Q: Which surface does this nanobody cover on its target, an antibiotic biosynthesis monooxygenase from Desulfomicrobium?

Target: MIISLIKIYPATGHAADIIDVFQSVKVLLASVPDCLHATVSIEGDENGAIFYLEKWRSREALDDHLRSSTYMMVLEALEFSCKNPEVSFFDGVEVGGLDVVEIARSVTASFS

Starting nanobody: EVQLVESGGGLVQAGGSLRLSCVASGISVGSFWMAWYRQPPGNERDWVATIRAVTTDYADSVKGRFTVSRDNAKNTLYLQMNSLEPEDTATYYCWDKYDDIWGQGTLVTVSS

In silico complex, binder last:
């Protein structure tokens, strides 16, 4: 599974433009079976950085997307940033869910 | 710290071609907003070309003859210069907009 993570620092007055682009990309990706997930989020602080995340079944599927006209929309959104956007790709495996937390916290304080 | 180093300049006859390179080095990642400028002998720096995520732009005097491109895997910005004219003689500089960093320049001399 490949995770794509993008962080954009919206130029003044352009946050809505960025969100609109990523929402449009998300709609287009809804019909692409190898795209497991696509989502856009906003940081809750005054800086309002925008995160765009995609999950892909394989590196090959990601590469096809990166070559597509749909991905041109993603690249266009980067141009609304007032700082250098951050683009990262991770190859990984889900290690678990809430059980990971429960296992880590299984040590019980003996005095409580 | 990011440093920019230009190379590929030299002496070329009118009608010839050169490819300039600008290598970004240091701890920081490359920028999505870079440009080429040139300084003719005894003159001010003039804008030549800009490259962003998807947008490229050119000064009228070089449009159709020069092509800006980049290879982010190599942290390298390129300027392909074709159909060179004596008035293209200048020191060429690359510029990183977000970090406001300039290279030291590479000299291009076009002889008739």
């Amino acid at each position: 599974m490949i995770i794509s993570l993008i962080k954009i620092y919206p130029a003044t007055g352009h946050a809505a433009d960025i969100i609109d682009v990523f929402q449009s990309v998300k709609v287009l990706l809804a019909s692409v079976p190898d795209c497991l997930h696509a989502t856009v989020s906003i940081e809750g602080d005054e800086n309002g950085a925008i995160f765009y995340l995609e999950k892909w079944r394989s590196r090959e599927a990601l590469d096809d997307h990166l070559r597509s006209s749909t991905y041109m929309m993603v690249l266009e959104a980067l141009e609304f940033s007032c700082k250098n956007p951050e683009v990262s790709f991770f190859d990984g495996v889900e290690v678990g869910g809430l059980d990971v937390v429960e296992i880590a916290r299984s040590v019980t304080a003996s005095f409580s | 710290e990011v440093q920019l180093v230009e190379s590929g300049g030299g002496l070329v006859q009118a009608g010839g071609s050169l490819r300039l390179s600008c290598v970004a080095s240091g701890i920081s990642v490359g920028s999505f907003w870079m440009a080429w400028y040139r300084q003719p002998p005894g003159n001010e720096r003039d804008w030549v070309a800009t490259i962003r995520a998807v947008t490229t732009d050119y000064a009228d005097s070089v449009k159709g003859r020069f092509t800006v491109s980049r290879d982010n895997a190599k942290n390298t910005l390129y300027l392909q210069m074709n159909s060179l004219e004596p008035e293209d003689t200048a020191t060429y500089y690359c510029w990183d907009k977000y970090d406001d960093i300039w290279g030291q320049g590479t000299l291009v001399t076009v002889s008739s």

A: It covers a helical stretch from target Met72 to Glu79, the following loop from Ser81 to Pro85, and Val87 on a strand. Numbering runs sequentially along each chain, without an antibody scheme. All structures and binding changes here are computed, not measured. Each variant carries swaps in the nanobody and is compared with the reference, the best design so far.

Q: What do p.Phe32Ser and p.Ala53Phe do?

A: In CDR1, Phe32 lies against target Leu78, Pro85 and Val87, and its backbone hydrogen-bonds to Asn84. In CDR2, Ala53 meets target Leu75, Leu78 and Glu79, with a backbone bond to Glu79. The result is a large predicted loss, with no reliable pose. Removing one ring may leave a gap, while adding another may crowd the helix.

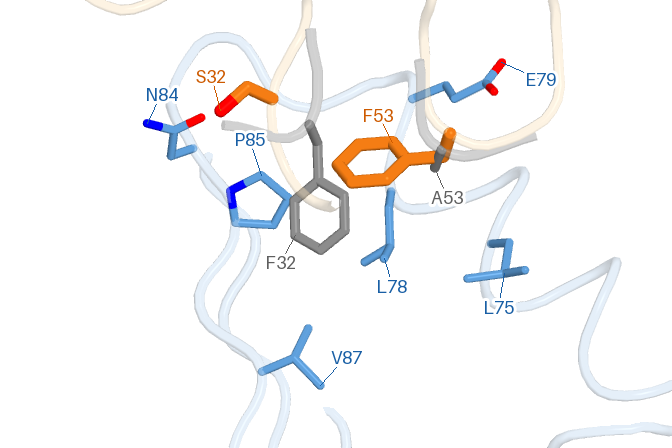
Swaps p.Ala53Phe and p.Phe32Ser near target Leu78, Glu79 and Pro85, with old side chains gray, new ones orange and target residues blue. Here and below, any dashes link polar atoms that lie close in one sampled model; the text counts only contacts that most of the models share.

Q: How about p.Gly30Leu with p.Val54Ser?

A: Gly30 in CDR1 grazes target Asn84. Val54 in CDR2 rests on target Met72, Leu75 and Glu76, its backbone bonded to Glu79. Predicted binding is essentially unchanged, so the reference stays. Leu30 remains peripheral, while Ser54 loses Met72 but adds a hydrogen bond to Glu79. Nanobody Arg52 trades its bond to that glutamate's backbone for a salt bridge. These and other shifts may cancel out.

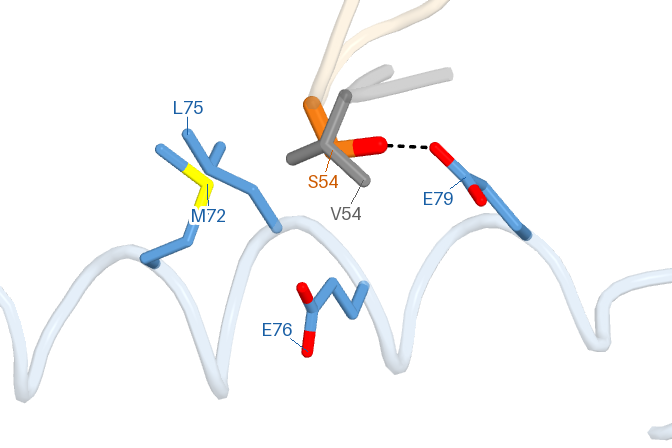
Swap p.Val54Ser beside target Met72, Leu75, Glu76 and Glu79.

Q: And p.Gly30Ser with p.Tyr98Gln?

A: Gly30 is marginal, but Tyr98 in CDR3 lines target Cys82, Lys83 and Asn84 and hydrogen-bonds to the Ser81 backbone. A large predicted loss follows, and the placement is uncertain. Glutamine can form hydrogen bonds but probably cannot replace the ring's broad surface.

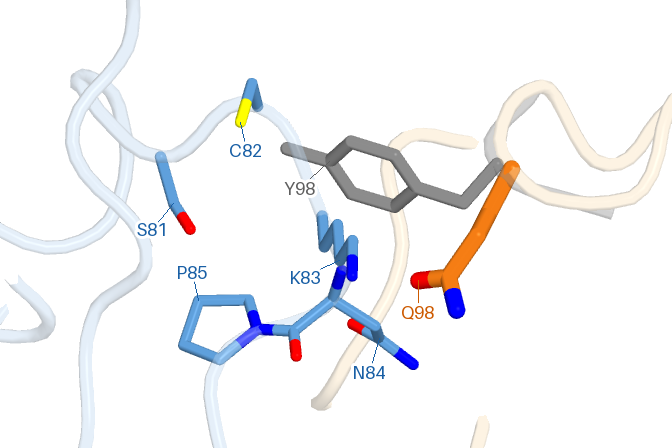
Swap p.Tyr98Gln, overlaid on the reference pose, by target Ser81 to Pro85.

Q: What about p.Phe32Trp and p.Ala53His?

A: Both original residues touch target Leu78, where the helix nears the loop. This pair brings a large predicted loss and no dependable pose. Two enlarged side chains may compete for limited room.

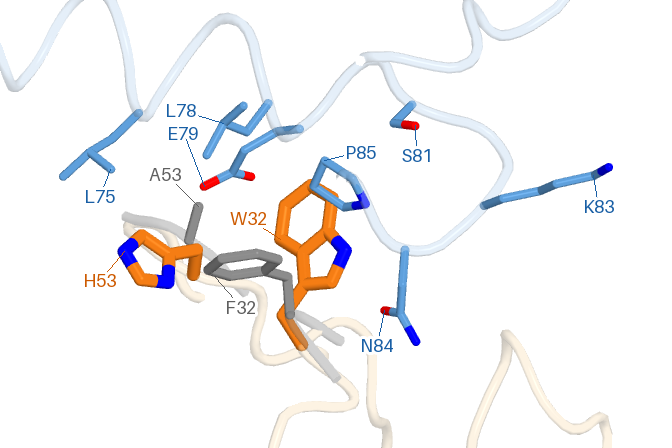
Swaps p.Phe32Trp and p.Ala53His near target Leu78, Glu79 and Pro85.

Q: What comes of p.Gly30Asn with p.Tyr98Phe?

A: Gly30 skims target Asn84, and Tyr98 bonds to the target's Ser81 backbone. The predicted loss is large, with the complex unresolved. Phenylalanine keeps the ring but lacks the hydroxyl, suggesting that this group matters, although Asn30 could contribute.

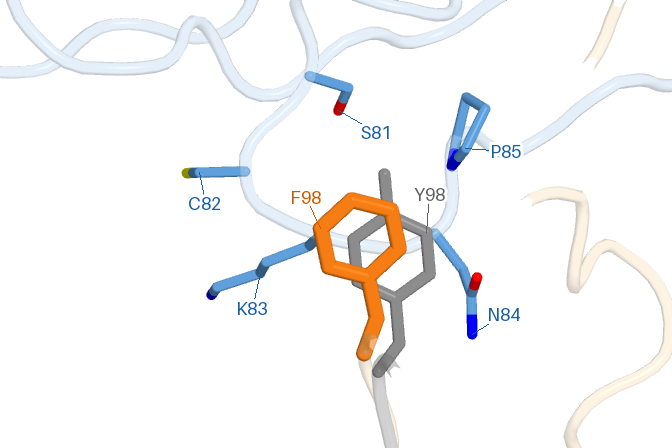
Swap p.Tyr98Phe alongside target Ser81 to Pro85.

Q: Suppose p.Ala53Phe is paired with p.Asp99Asn?

A: Ala53 sits against the target helix, while Asp99 in CDR3 has no lasting contact. This gives a clear predicted loss, without a trustworthy pose. Bulk at 53 is the likelier cause, though removing a charge could act indirectly.

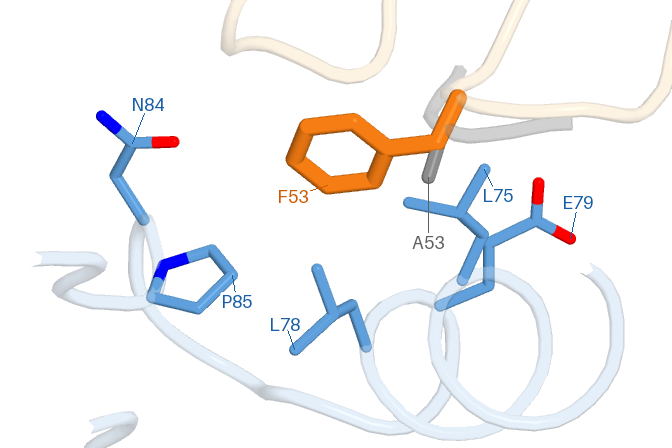
Swap p.Ala53Phe near target Leu75, Leu78 and Glu79.

Q: How do p.Ser31Val and p.Tyr98Pro fare?

A: Ser31 in CDR1 only brushes target Asn84, whereas Tyr98 runs along that loop. They produce a large predicted loss, and no convincing arrangement emerges. Proline removes both ring surface and hydroxyl, and may bend CDR3.

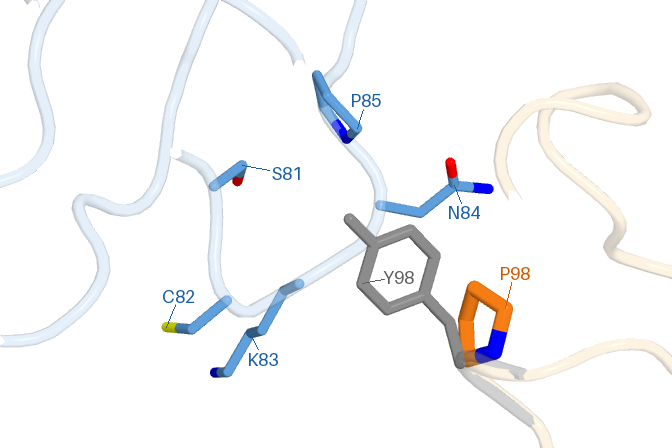
Swap p.Tyr98Pro, superimposed on the reference pose, by target Ser81 to Pro85.

Q: And p.Phe32Tyr with p.Ala53Thr?

A: Phe32 covers the target's Leu78, Pro85 and Val87, with Ala53 nearby on the helix. There is a clear predicted loss, and the pose is doubtful. Threonine's polar branch may fit poorly against the leucines, but the two swaps cannot be separated.

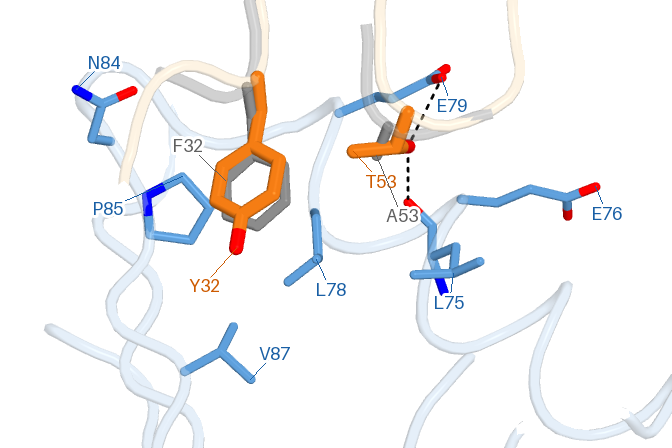
Swaps p.Ala53Thr and p.Phe32Tyr near target Leu75, Leu78, Pro85 and Val87.

Q: What happens with p.Ala53Phe and p.Thr55Ser?

A: Ala53 and its CDR2 neighbor Thr55 both hydrogen-bond to target Glu79, Thr55 through backbone and side chain. A clear predicted loss results, again with no settled pose. Serine retains a hydroxyl, so suspicion falls on Phe53, now unfavorable with three different partners.

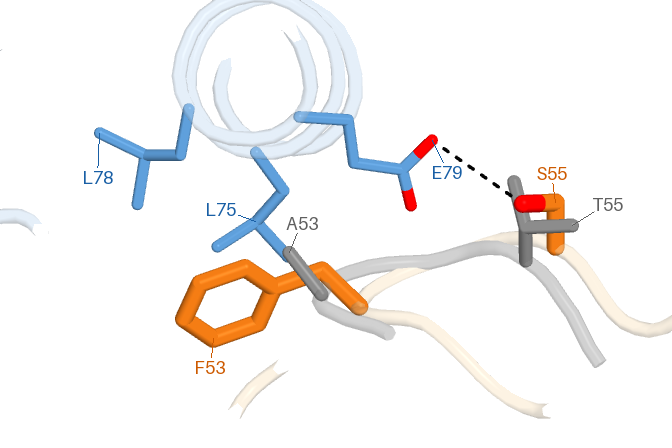
Swaps p.Ala53Phe and p.Thr55Ser by target Leu75, Leu78 and Glu79.

Q: What of p.Phe32Tyr with p.Val54Ile?

A: Phe32 contacts the target's hydrophobic patch around Pro85, and Val54 its helix around Leu75. Though chemically modest, the swaps give a large predicted loss. Isoleucine might crowd the helix, but no reliable contacts are available to explain it.

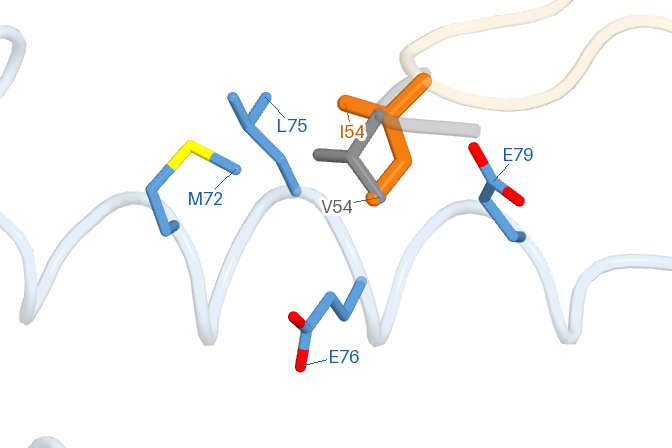
Swap p.Val54Ile by target Met72, Leu75, Glu76 and Glu79.

Q: And p.Ser31Arg with p.Ala53Ser?

A: Ser31 lightly touches target Asn84, and Ala53 faces target Leu75 and Leu78. The variant shows a large predicted loss and an uncertain placement. Even a small polar group may be unwelcome against those leucines, or the long, charged Arg31 may interfere.

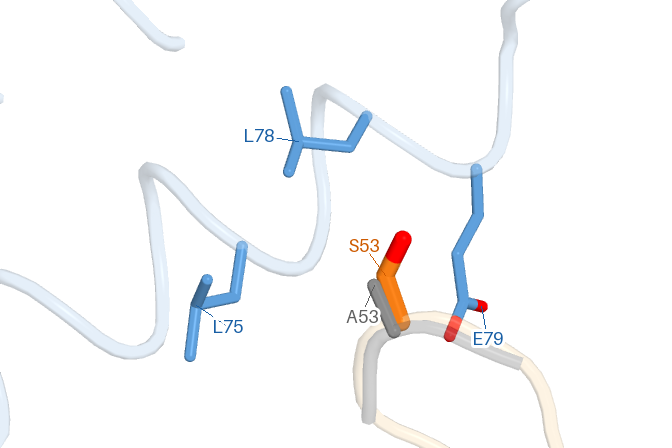
Swap p.Ala53Ser, laid onto the reference pose, by target Leu75, Leu78 and Glu79.

Q: How about p.Gly30Leu with p.Ala53Pro?

A: Gly30 is at the rim by target Asn84, and Ala53 both contacts the helix and bonds to Glu79. This is a large predicted gain, and both swaps enter the reference. Pro53 keeps target Leu75, Leu78 and Glu79, though it has no backbone NH to donate, and nanobody Val54 now also presses on Glu79. Leu30 makes no steady contact. Proline's compact, nonpolar ring plausibly fills the site and stiffens CDR2, although it is not tested alone.

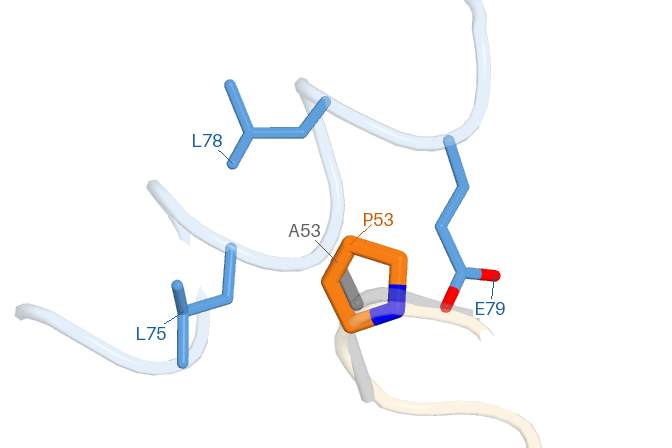
Swap p.Ala53Pro beside target Leu75, Leu78 and Glu79.

Q: From there, what do p.Pro53Arg and p.Val54Ile do?

A: Pro53 and Val54 together cover the target helix from Met72 to Glu79. Replacing them causes a large predicted loss, leaving no credible pose. Despite the acidic residues nearby, arginine is probably too long and polar for this spot, and Ile54 may add crowding.

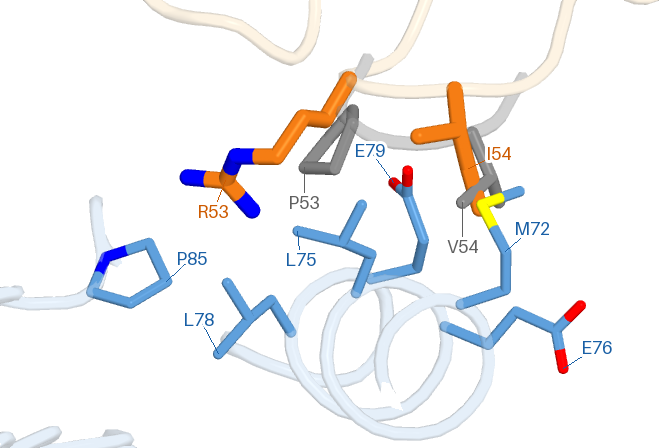
Swaps p.Val54Ile and p.Pro53Arg near target Met72, Leu75, Leu78 and Glu79.

Q: And p.Arg52Ser with p.Val54Gln?

A: Arg52 in CDR2 leans on target Glu79 and bonds to its backbone, while Val54 lies along the helix. The outcome is a large predicted loss with an unresolved pose. Serine removes the positive charge beside Glu79, and glutamine may be too long where valine and serine fit.

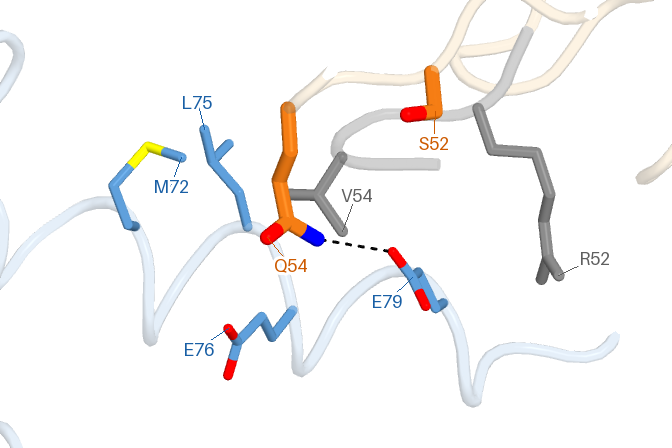
Swaps p.Val54Gln and p.Arg52Ser by target Met72, Leu75, Glu76 and Glu79.

Q: What about p.Phe32Tyr with p.Thr55Glu?

A: Phe32 touches target Leu78, Pro85 and Val87, and Thr55 hydrogen-bonds to target Glu79. A clear predicted gain makes this the new reference. Tyr32 keeps its backbone bond and lies on target Asn84 and Pro85, leaving Leu78 and Val87, while Glu55 has no steady contact. Nanobody Trp33 in CDR1 now meets Glu79, Arg52 loses its bond to that residue's backbone, and Tyr98 bonds to the target backbone at Leu78 instead of Ser81. The benefit may come from this resettling. Since Tyr32 appears in two earlier predicted losses, its neighbors probably matter.

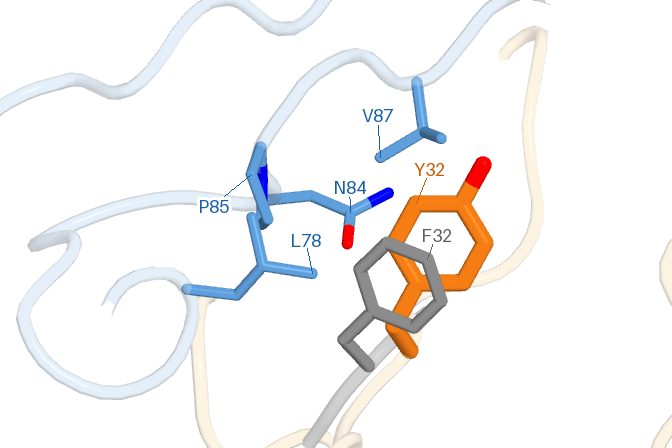
Swap p.Phe32Tyr near target Leu78, Asn84, Pro85 and Val87.

Q: What follows from p.Tyr32Phe and p.Pro53Ala?

A: Tyr32 rests on target Asn84 and Pro85, and Pro53 on the helix. Reverting them yields a large predicted loss. Phe32 regains Leu78 and Val87, but Ala53 only grazes Leu75 and Glu79, and nanobody Val54 loses its backbone bond to Glu79. CDR2 appears to loosen, and keeping Leu30 and Glu55 does not compensate.

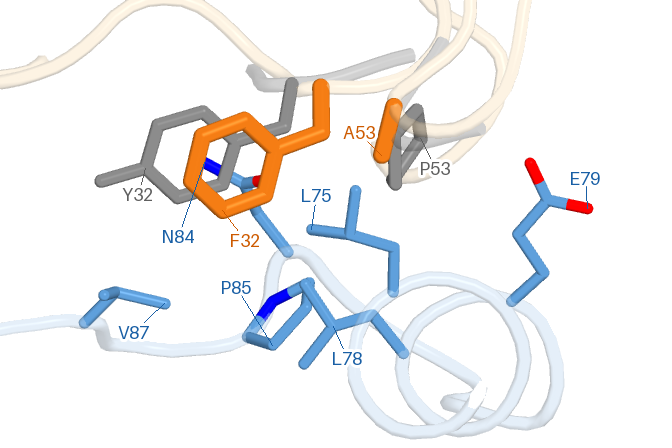
Swaps p.Tyr32Phe and p.Pro53Ala near target Leu75, Leu78, Glu79 and Pro85.

Q: And p.Tyr32Phe with p.Trp33Arg?

A: Tyr32 contacts the target loop, and Trp33 lies against target Glu79. Here too the predicted loss is large, with no dependable pose. Arginine could pair with glutamate, but may not replace tryptophan's flat surface. Losing the Tyr32 hydroxyl could also matter.

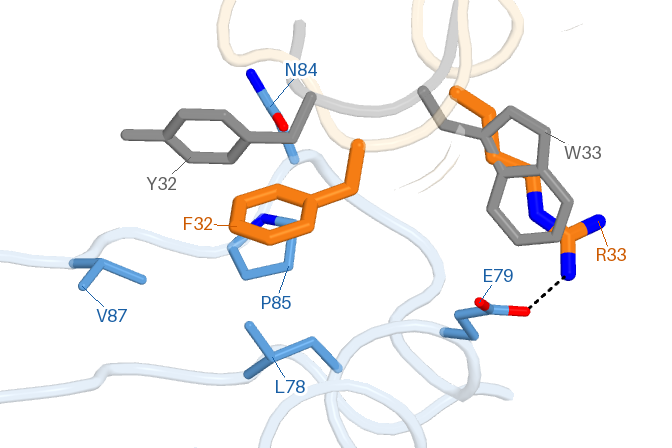
Swaps p.Tyr32Phe and p.Trp33Arg near target Glu79, Asn84 and Pro85.

Q: Which design comes out best overall?

A: The one carrying p.Gly30Leu, p.Phe32Tyr, p.Ala53Pro and p.Thr55Glu. It shows a large predicted gain over the start, with moderate confidence in its interface.

Final nanobody: EVQLVESGGGLVQAGGSLRLSCVASGISVLSYWMAWYRQPPGNERDWVATIRPVETDYADSVKGRFTVSRDNAKNTLYLQMNSLEPEDTATYYCWDKYDDIWGQGTLVTVSS

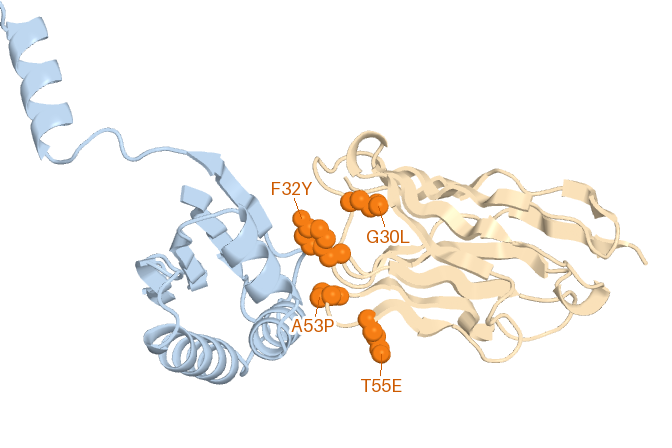
The whole final complex, with the target pale blue, the nanobody pale orange and side chains that differ from the start as orange spheres.

Q: What does this target want from a binder?

A: The predictions favor a close fit on the helix, with compact, nonpolar Pro53 against target Leu75 and Leu78, and a small residue such as Val54 whose backbone bonds to target Glu79. That glutamate is also flanked by nanobody Trp33 and by Arg52, which forms a salt bridge with it. Along the target loop they favor two aromatic residues: Tyr32 on Asn84 and Pro85, at least alongside Pro53 and Glu55, and Tyr98, whose hydroxyl can reach the target backbone. Nanobody positions 30 and 55 end up without steady contacts.

The predictions disfavor bulky or polar side chains at 53, larger ones at 54, and replacing Trp33, Arg52 or Tyr98. Because every swap comes paired with another, each of these preferences remains an inference.